The target is a DUF309 domain-containing protein from Ignavibacteria.

Target sequence: MKDISIGINYFNSADFFLAHDFFEELWADCDREDRKFFQGLIQVSVGCYHLTCNNYSGALNQLNKGILKLNDYLPSYYNLNLIDFKNNIDKLIIELKGYFLNQSKKIDVGIIPTIKFN

Starting minibinder: MAETEEERRERIRRLAELIAEYEATPEGRRLIEEAARATDEELLELAERLKGYPPEERRLTIRAAFSRRLLEGSPVVKRIYRETASL

The two are predicted to dock like this:
């Protein structure tokens, strides 16, 4: 299996399309128990990509789906600090939900978090 | 030197600003509406037409106009994005 750190580096560099594409390669080759984990990383990457393209409904939808999948791998998987990442994505989801309740509210896309290793 | 966290945040903000500026133009609005209604074959034709644009404008147009189709998992859109992505 290719090194997951390559996809993590794409994600942390805000290259979200390349991150999702790399995680899809890992997903295609992974063991059965890892399928949901990589699907979660794919969906969070797609959600962040849409956020940088100002597609807030697509971002919210994918972030929710991705985080739901990653919840099964808390607090850590592949030496990733997933609980830290989830907490920061949840803050972003709260901001997006607030946008839909009050569309004058601005989303600071700069708060998209990085994924840290333990 | 590696990018600082603040530099990363500002780069992300700037990308979203550039896409919003593009969406505010008559050209941007027209291309977004065209892509939203396009078949896969029409998306390929649009992507081919965009090759006549400056590279950065082509990338912004594809990001702004084709992003919804990426959520749908379209193989055509993924191919177009790969052809325009830089590493």
């Amino acid at each position: 299996m290719k090194d997951i750190s390559i996809g993590i580096n794409y994600f942390n560099s805000a290259d979200f399309f390349l991150a999702h594409d790399f995680f899809e390669e890992l997903w295609a080759d992974c063991d059965r128990e890892d399928r949901k984990f990589f699907q979660g990383l794919i969906q969070v990457s797609v959600g962040c990509y849409h956020l940088t393209c100002n597609n807030y409904s697509g971002a919210l939808n994918q972030l929710n789906k991705g985080i739901l999948k990653l919840n099964d791998y808390l607090p850590s998987y592949y030496n990733l600090n997933l609980i830290d990442f989830k907490n920061n994505i949840d803050k972003l989801i709260i901001e997006l939900k607030g946008y839909f309740l009050n569309q004058s509210k601005k989303i600071d896309v700069g708060i998209i978090p990085t994924i840290k290793f333990n | 030197m590696a990018e600082t966290e603040e530099e990363r945040r500002e780069r992300i903000r700037r990308l979203a600003e550039l896409i919003a500026e593009y969406e505010a133009t008559p050209e941007g609005r027209r291309l977004i509406e065209e892509a939203a209604r396009a078949t896969d074959e029409e998306l390929l034709e649009l992507a081919e037409r965009l090759k006549g644009y400056p590279p950065e404008e082509r990338r912004l147009t594809i990001r702004a106009a084709f992003s919804r189709r990426l959520l749908e998992g379209s193989p055509v859109v993924k191919r177009i994005y790969r052809e325009t992505a830089s590493l």

All structures and binding effects here are model predictions, and experiments might show something different.

Q: Does leucine in place of the binder's Ile12, with aspartate in place of Glu23, improve affinity? Ile12 rests against the target's Ala14 and Val109, while Glu23 grazes its Cys53 and Asn54.

A: No, predicted affinity drops. Leu12 adds the target's Phe16, but the shorter Asp23 makes no steady contact, and the binder's Tyr81 loses its hydrogen bond to the target's Tyr49. Neither swap can be singled out.

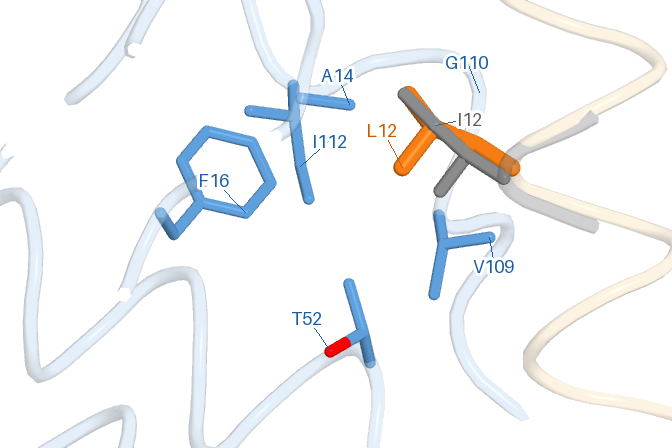
Leucine in place of Ile12 near the target's Ala14, Phe16 and Val109, with the old side chain gray, the new one orange and target residues blue. The close-ups each come from a single predicted structure, whose polar contacts are dashed; the text goes by what most predictions agree on, which may be fewer bonds.

Q: True or false: lysine in place of Arg82, with valine in place of Leu87, would boost affinity. Arg82 touches the target's Phe17 and forms a salt bridge with its Asp21. Leu87 has no steady partner.

A: False; predicted affinity stays level. Lys82 leaves Phe17 but keeps the salt bridge, so either positive side chain may serve. Val87 finds no partner either.

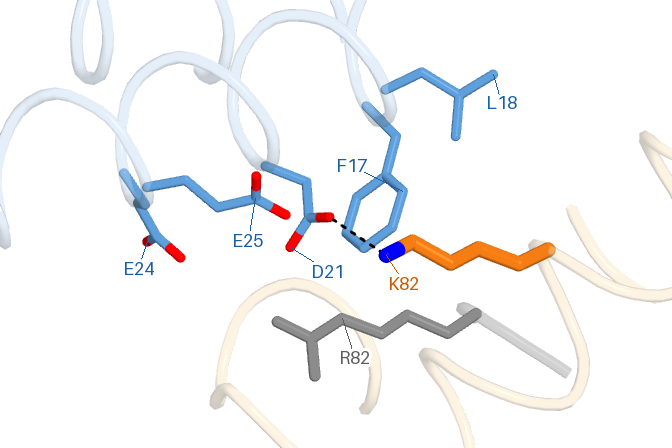
Lysine in place of Arg82, with the target's Phe17, Leu18 and Asp21.

Q: What does leucine in place of Ile12 do alongside proline in place of Ser86? Ile12 meets the target's Ala14 and Val109, and Ser86 has no lasting contact.

A: It leaves predicted affinity about the same. Leu12 covers the same hydrophobic spot, and Pro86 only brushes the target's Asp15 and Leu18. The starting design remains the running best.

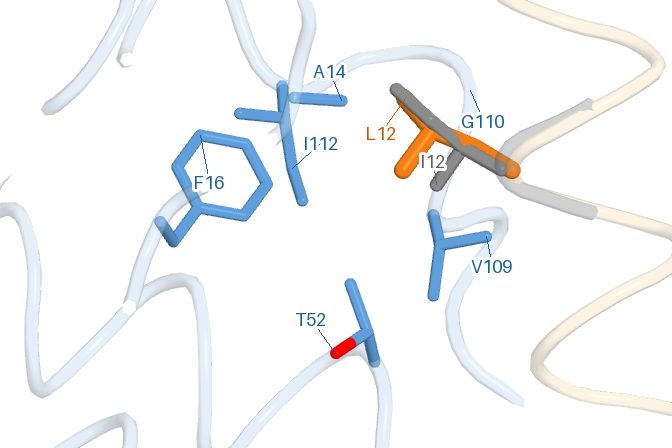
Leucine in place of Ile12, with the target's Ala14 and Val109.

Q: Does affinity improve with lysine in place of Arg82 and proline in place of Ser86? Arg82 contacts the target's Phe17 and Asp21, while Ser86 has no steady partner.

A: Yes, predicted affinity improves greatly, and this becomes the running best. Lys82 keeps the Asp21 salt bridge and leans on the target's Leu18. The binder's Leu15, Ala16 and Arg63 reach the target's Thr52, though some contacts with its Tyr49 and Glu24 disappear. Neither swap helped in its earlier pairing, so perhaps together they reseat the binder, with Pro86 stiffening the tail without steadily touching the target.

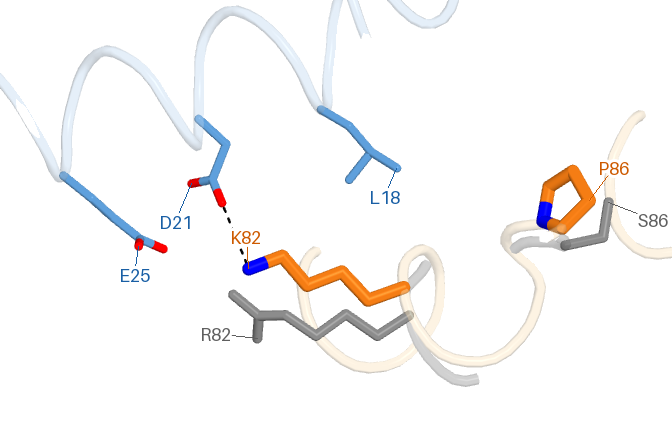
Lysine in place of Arg82 and proline in place of Ser86 near the target's Leu18 and Asp21, with the old binder laid onto the new pose.

Q: True or false: leucine in place of Arg8, with phenylalanine in place of Ser67, would boost affinity. Arg8 hydrogen-bonds to the target's backbone at Asn12 and Ile112 and touches its Thr114. Ser67 hydrogen-bonds to the target's Tyr49.

A: False; predicted affinity goes down sharply. Leu8 lies against the target's Ser13 and Phe67 against its Cys53. Neither side chain can replace the lost hydrogen bonds, which probably explains the fall.

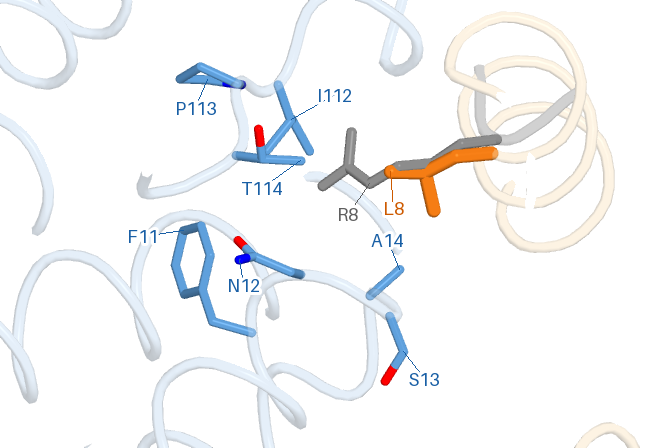
Leucine in place of Arg8, with the target's Asn12, Ser13, Ile112 and Thr114.

Q: What happens with serine in place of Arg9 and proline in place of Ala20? Arg9 lies across the target's Gly110, and Ala20 skims its Asn54.

A: Predicted affinity falls a long way. Ser9 hydrogen-bonds to Gly110's backbone and Pro20 still skims Asn54, but the binder's Leu15 and Ala16 leave the target's Thr52. Proline lacks the backbone hydrogen a helix needs, so it may distort the first helix, though Ser9 could contribute too.

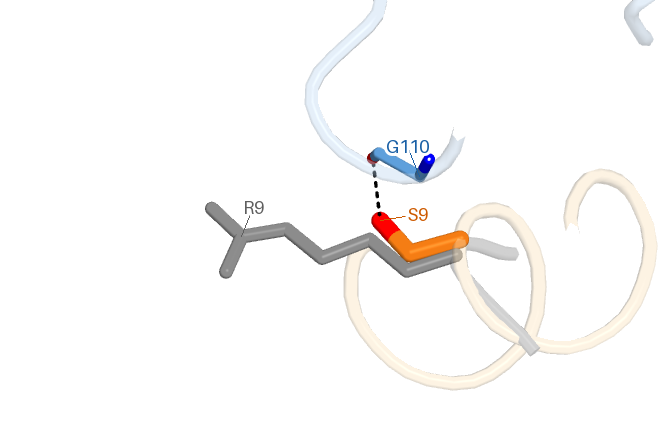
Serine in place of Arg9, beside the target's Gly110.

Q: Does threonine in place of Ala20, with isoleucine in place of Arg63, improve affinity? Ala20 grazes the target's Asn54, while Arg63 rests on its Tyr49 and hydrogen-bonds to its Thr52.

A: No, predicted affinity drops. Thr20 gains a hydrogen bond to Asn54, but the binder's Ala16 loses its own. Ile63 keeps Tyr49 but cannot bond to Thr52. The new bond apparently fails to cover those losses.

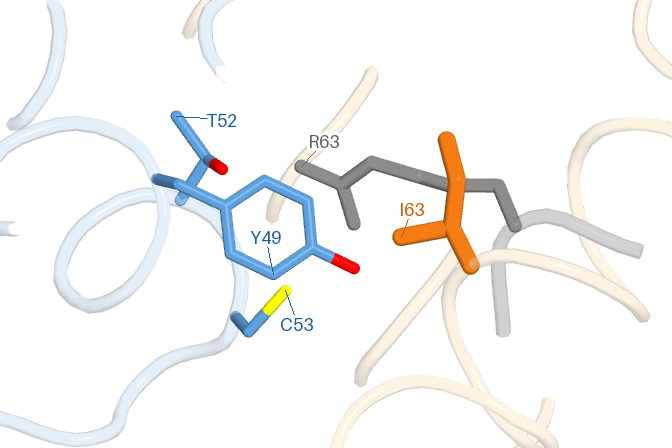
Isoleucine in place of Arg63, with the target's Tyr49, Thr52 and Cys53.

Q: True or false: glutamine in place of Arg8, with methionine in place of Arg9, would boost affinity. Arg8 bonds to the target's backbone at Asn12 and Ile112, and Arg9 covers its Gly110.

A: False; predicted affinity goes down steeply. The binder's position is too uncertain to assign new contacts. Losing both long, charged side chains may unmoor the first helix.

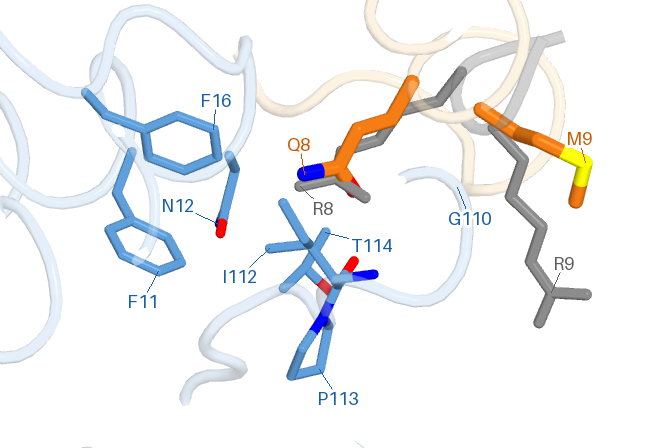
Glutamine in place of Arg8 and methionine in place of Arg9, with the target's Asn12, Gly110 and Ile112.

Q: What do proline in place of Leu70 and valine in place of Leu87 do to affinity? Leu70 touches the target's Phe17, while Leu87 has no steady contact.

A: They raise predicted affinity greatly, and the new running best carries both alongside Lys82 and Pro86. Pro70 makes no steady contact, but Val87 meets the target's Asp15 and bonds to it through backbone. The binder's Phe66 and Arg63 gain contacts with the target's Tyr49, although Arg63 releases Thr52. Proline may reshape its loop and resettle the neighboring helix, but the swaps' roles cannot be separated.

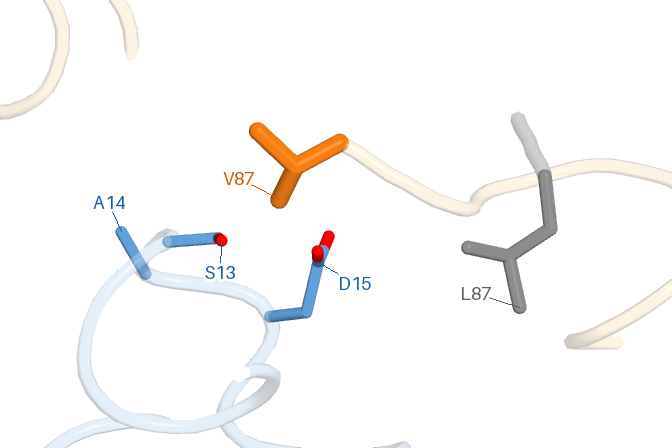
Valine in place of Leu87 near the target's Ala14 and Asp15, with the old binder laid onto the new pose.

Q: Does valine in place of Ile19, with aspartate in place of Leu71, improve affinity? Ile19 touches the target's Cys53, and Leu71 nestles among its Phe17, Val46 and Tyr49.

A: No, predicted affinity is steady. Val19 keeps Cys53. Asp71 leaves the aromatic rings but keeps Val46 and hydrogen-bonds to the target's Gln62, which may compensate.

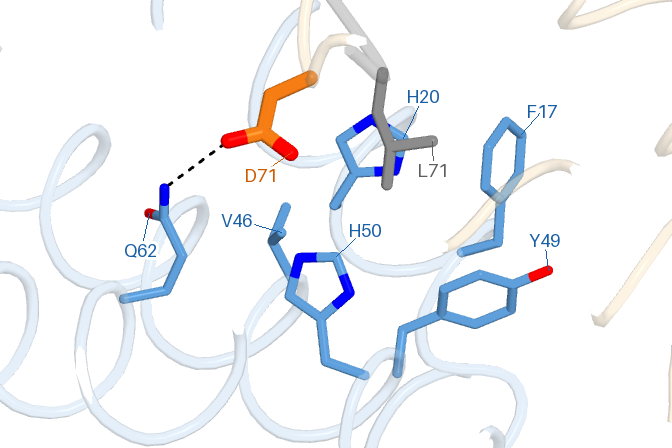
Aspartate in place of Leu71, with the target's Phe17, Val46, Tyr49 and Gln62.

Q: True or false: phenylalanine in place of Leu15, with valine in place of Ala16, would boost affinity. Leu15 brushes the target's Thr52, and Ala16 makes a backbone hydrogen bond with its Asn54.

A: False; predicted affinity goes down. Both newcomers press on Thr52, and Val16 reaches the target's Val109. However, the Asn54 bond disappears and the binder's Val87 leaves the target's Asp15, suggesting that the bulk displaces the binder.

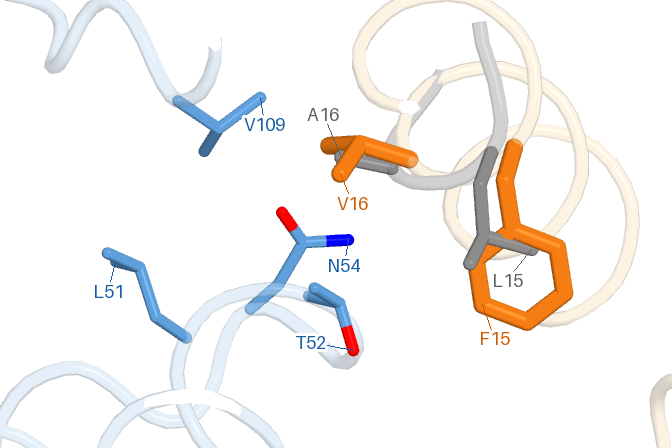
Valine in place of Ala16 and phenylalanine in place of Leu15, with the target's Thr52, Asn54 and Val109.

Q: What about valine in place of Ser67 and histidine in place of Val87? Ser67 now touches the target's Tyr49 and Cys53 and hydrogen-bonds to its His50 and Asn55. Val87 holds the target's Asp15.

A: They reduce predicted affinity severely. Val67 retains only Cys53, and His87 has no steady partner. Valine lacks serine's hydroxyl, so the lost hydrogen bonds are a likely cause.

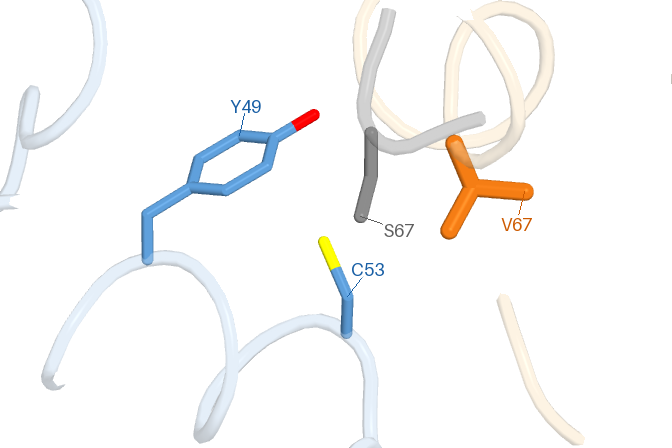
Valine in place of Ser67 near the target's Tyr49 and Cys53, with the old binder laid onto the new pose.

Q: Does methionine in place of Leu71, with tyrosine in place of Glu72, improve affinity? Leu71 contacts the target's Phe17, Val46 and Tyr49, while Glu72 grazes its Glu24.

A: No, predicted affinity holds steady. Flexible Met71 keeps those partners and adds the target's His20 and His50, while Tyr72 makes no lasting contact. Position 71 seems tolerant, with extra contacts bringing no clear reward.

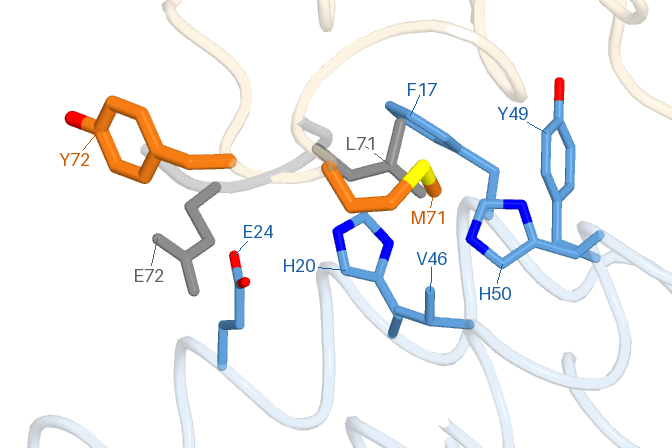
Methionine in place of Leu71 and tyrosine in place of Glu72, with the target's Phe17, His20, Tyr49 and His50.

Q: True or false: leucine in place of Tyr81, with isoleucine in place of Val87, would boost affinity. Tyr81 spans the target's Phe17, Leu18 and Tyr49, and Val87 meets its Asp15.

A: False; predicted affinity goes down. Leu81 misses Leu18, Ile87 leaves Asp15, and the binder's Phe66 and Ser67 slip off Tyr49. A broad ring may fill this hydrophobic patch better than leucine.

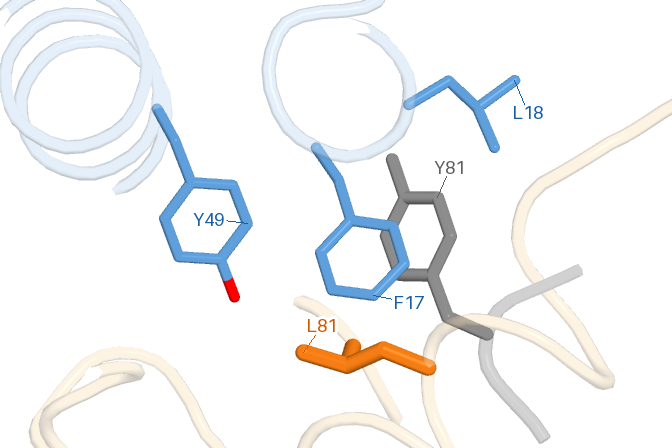
Leucine in place of Tyr81, with the target's Phe17, Leu18 and Tyr49.

Q: What do leucine in place of Ile12 and tyrosine in place of Arg63 do? Ile12 touches the target's Ala14 and Val109. Arg63 lies against its Tyr49 and Cys53, with a backbone hydrogen bond to Tyr49.

A: They leave predicted affinity about level. Both keep the old contacts, and Tyr63 adds a hydrogen bond to the target's Thr52. The binder's Ser67 loses some bonding to the target's His50 and Asn55, possibly offsetting that gain.

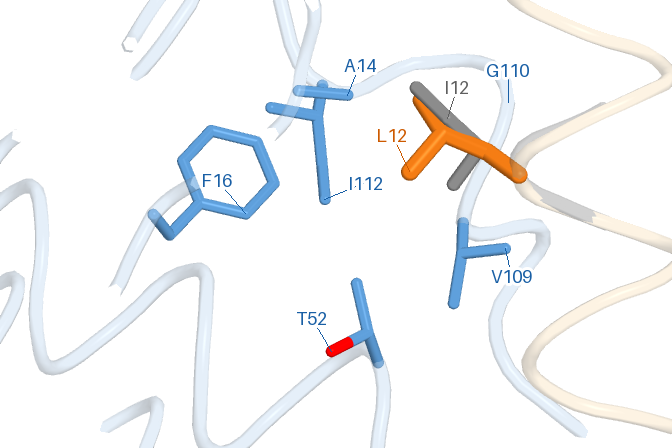
Leucine in place of Ile12, near the target's Ala14, Phe16 and Val109.

Q: Does glutamine in place of Ala16, with tyrosine in place of Lys78, improve affinity? Ala16 has a backbone bond with the target's Asn54, and Lys78 forms salt bridges with its Asp21 and Glu24.

A: No, predicted affinity drops. Gln16 adds hydrogen bonds to the target's Asn54 and Tyr56, but uncharged Tyr78 merely touches Asp21, and the binder's Lys82 loses its salt bridge too. The lost charge pairing may outweigh the gains.

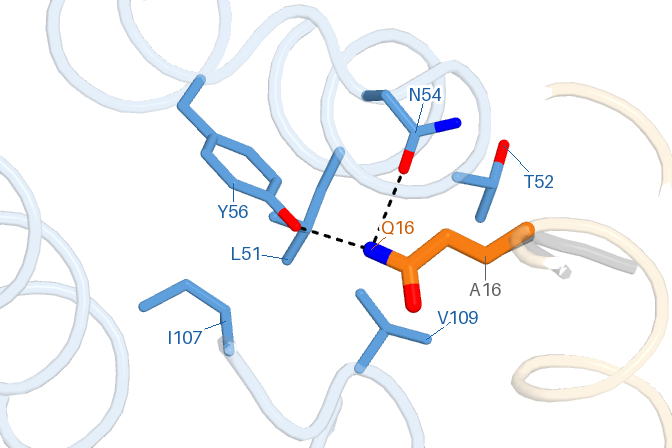
Glutamine in place of Ala16, with the target's Asn54, Tyr56 and Val109.

Q: True or false: methionine in place of Arg11, with glycine in place of Ala64, would boost affinity. Arg11 hydrogen-bonds to the backbone of the target's Ser13, and Ala64 skims its Cys53.

A: False; predicted affinity goes down. Met11 cannot keep that bond, and Gly64 makes no steady contact. Glycine may also loosen its helix, where the binder's Ser67 loses a bond to the target's Asn55.

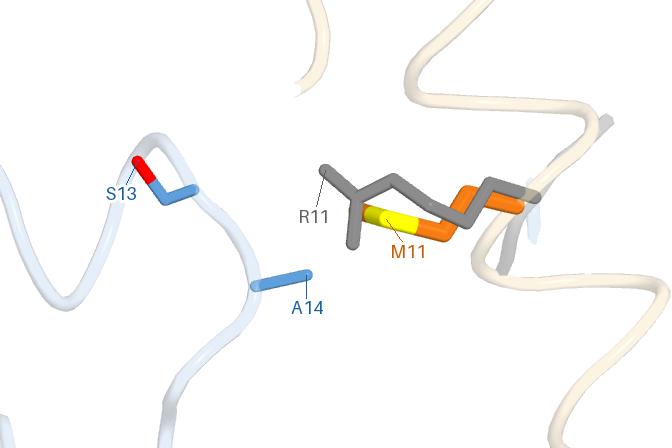
Methionine in place of Arg11, with the target's Ser13 and Ala14.

Q: What happens with methionine in place of Phe66 and arginine in place of Lys82? Phe66 rests on the target's Phe17 and Tyr49, while Lys82 touches its Leu18 and pairs with its Asp21.

A: Predicted affinity hardly moves. Both keep the same partners, probably because the swaps preserve hydrophobic bulk and positive charge.

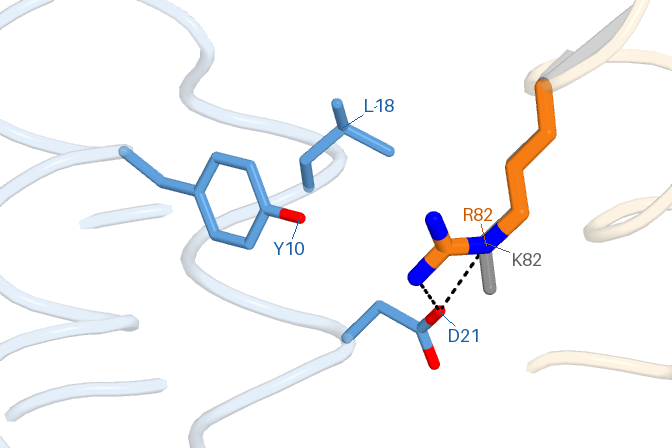
Arginine in place of Lys82, with the target's Leu18 and Asp21.

Q: Does threonine in place of Ser67, with glycine in place of Val87, improve affinity? Ser67 hydrogen-bonds to the target's His50 and Asn55, and Val87 holds its Asp15.

A: No, predicted affinity is steady. Thr67 still bonds to His50 and Asn55, while Gly87 only brushes Asp15. Threonine resembles valine in shape, so the contrast with the Val67 variant suggests that the hydroxyl matters and the tail contact is dispensable.

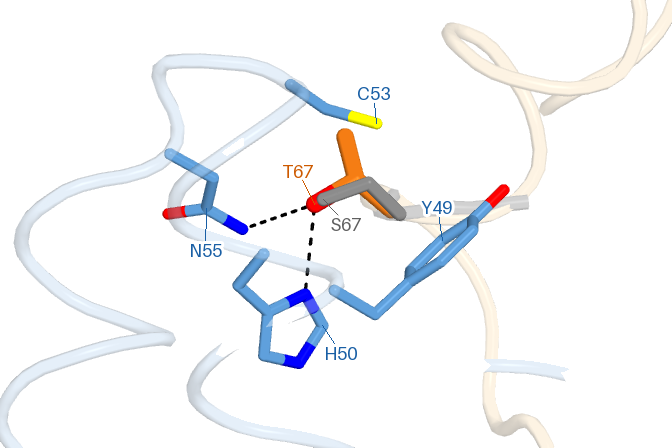
Threonine in place of Ser67, with the target's His50, Cys53 and Asn55.

The best design overall carries Pro70, Lys82, Pro86 and Val87. It is predicted to bind far better than the start, with a confidently modelled interface.

Final sequence: MAETEEERRERIRRLAELIAEYEATPEGRRLIEEAARATDEELLELAERLKGYPPEERRLTIRAAFSRRPLEGSPVVKRIYKETAPV

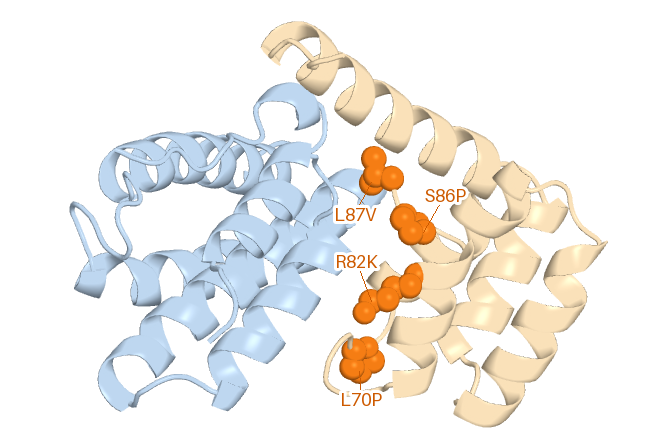
The final complex, with the target pale blue, the binder pale orange and side chains that differ from the start as orange spheres.

Every variant paired its swaps, so preferences at single positions are inferences. On the binder's first helix, the predictions favor arginines at 8 and 11 bonding to the target's backbone around Asn12, Ser13 and Ile112, and Arg9 over its Gly110. They also favor a branched hydrophobic residue at 12 against the target's Ala14 and Val109, and small alanines at 16 and 20 near its Asn54.

Further along, they favor serine or threonine at 67 for the target's His50 and Asn55, and arginine or tyrosine at 63 beside its Tyr49. The target's Phe17 and Tyr49 suit phenylalanine or methionine at 66 and tyrosine at 81, while its acidic Asp21 and Glu24 suit positive charges at 78 and 82. The loop prolines at 70 and 86 may help by shaping the backbone, and position 71 is forgiving.

The predictions argue against removing the first helix's arginines, putting proline or glycine within the contacting helices, adding bulk around position 16, and giving up the hydroxyl at 67 or the charge at 78.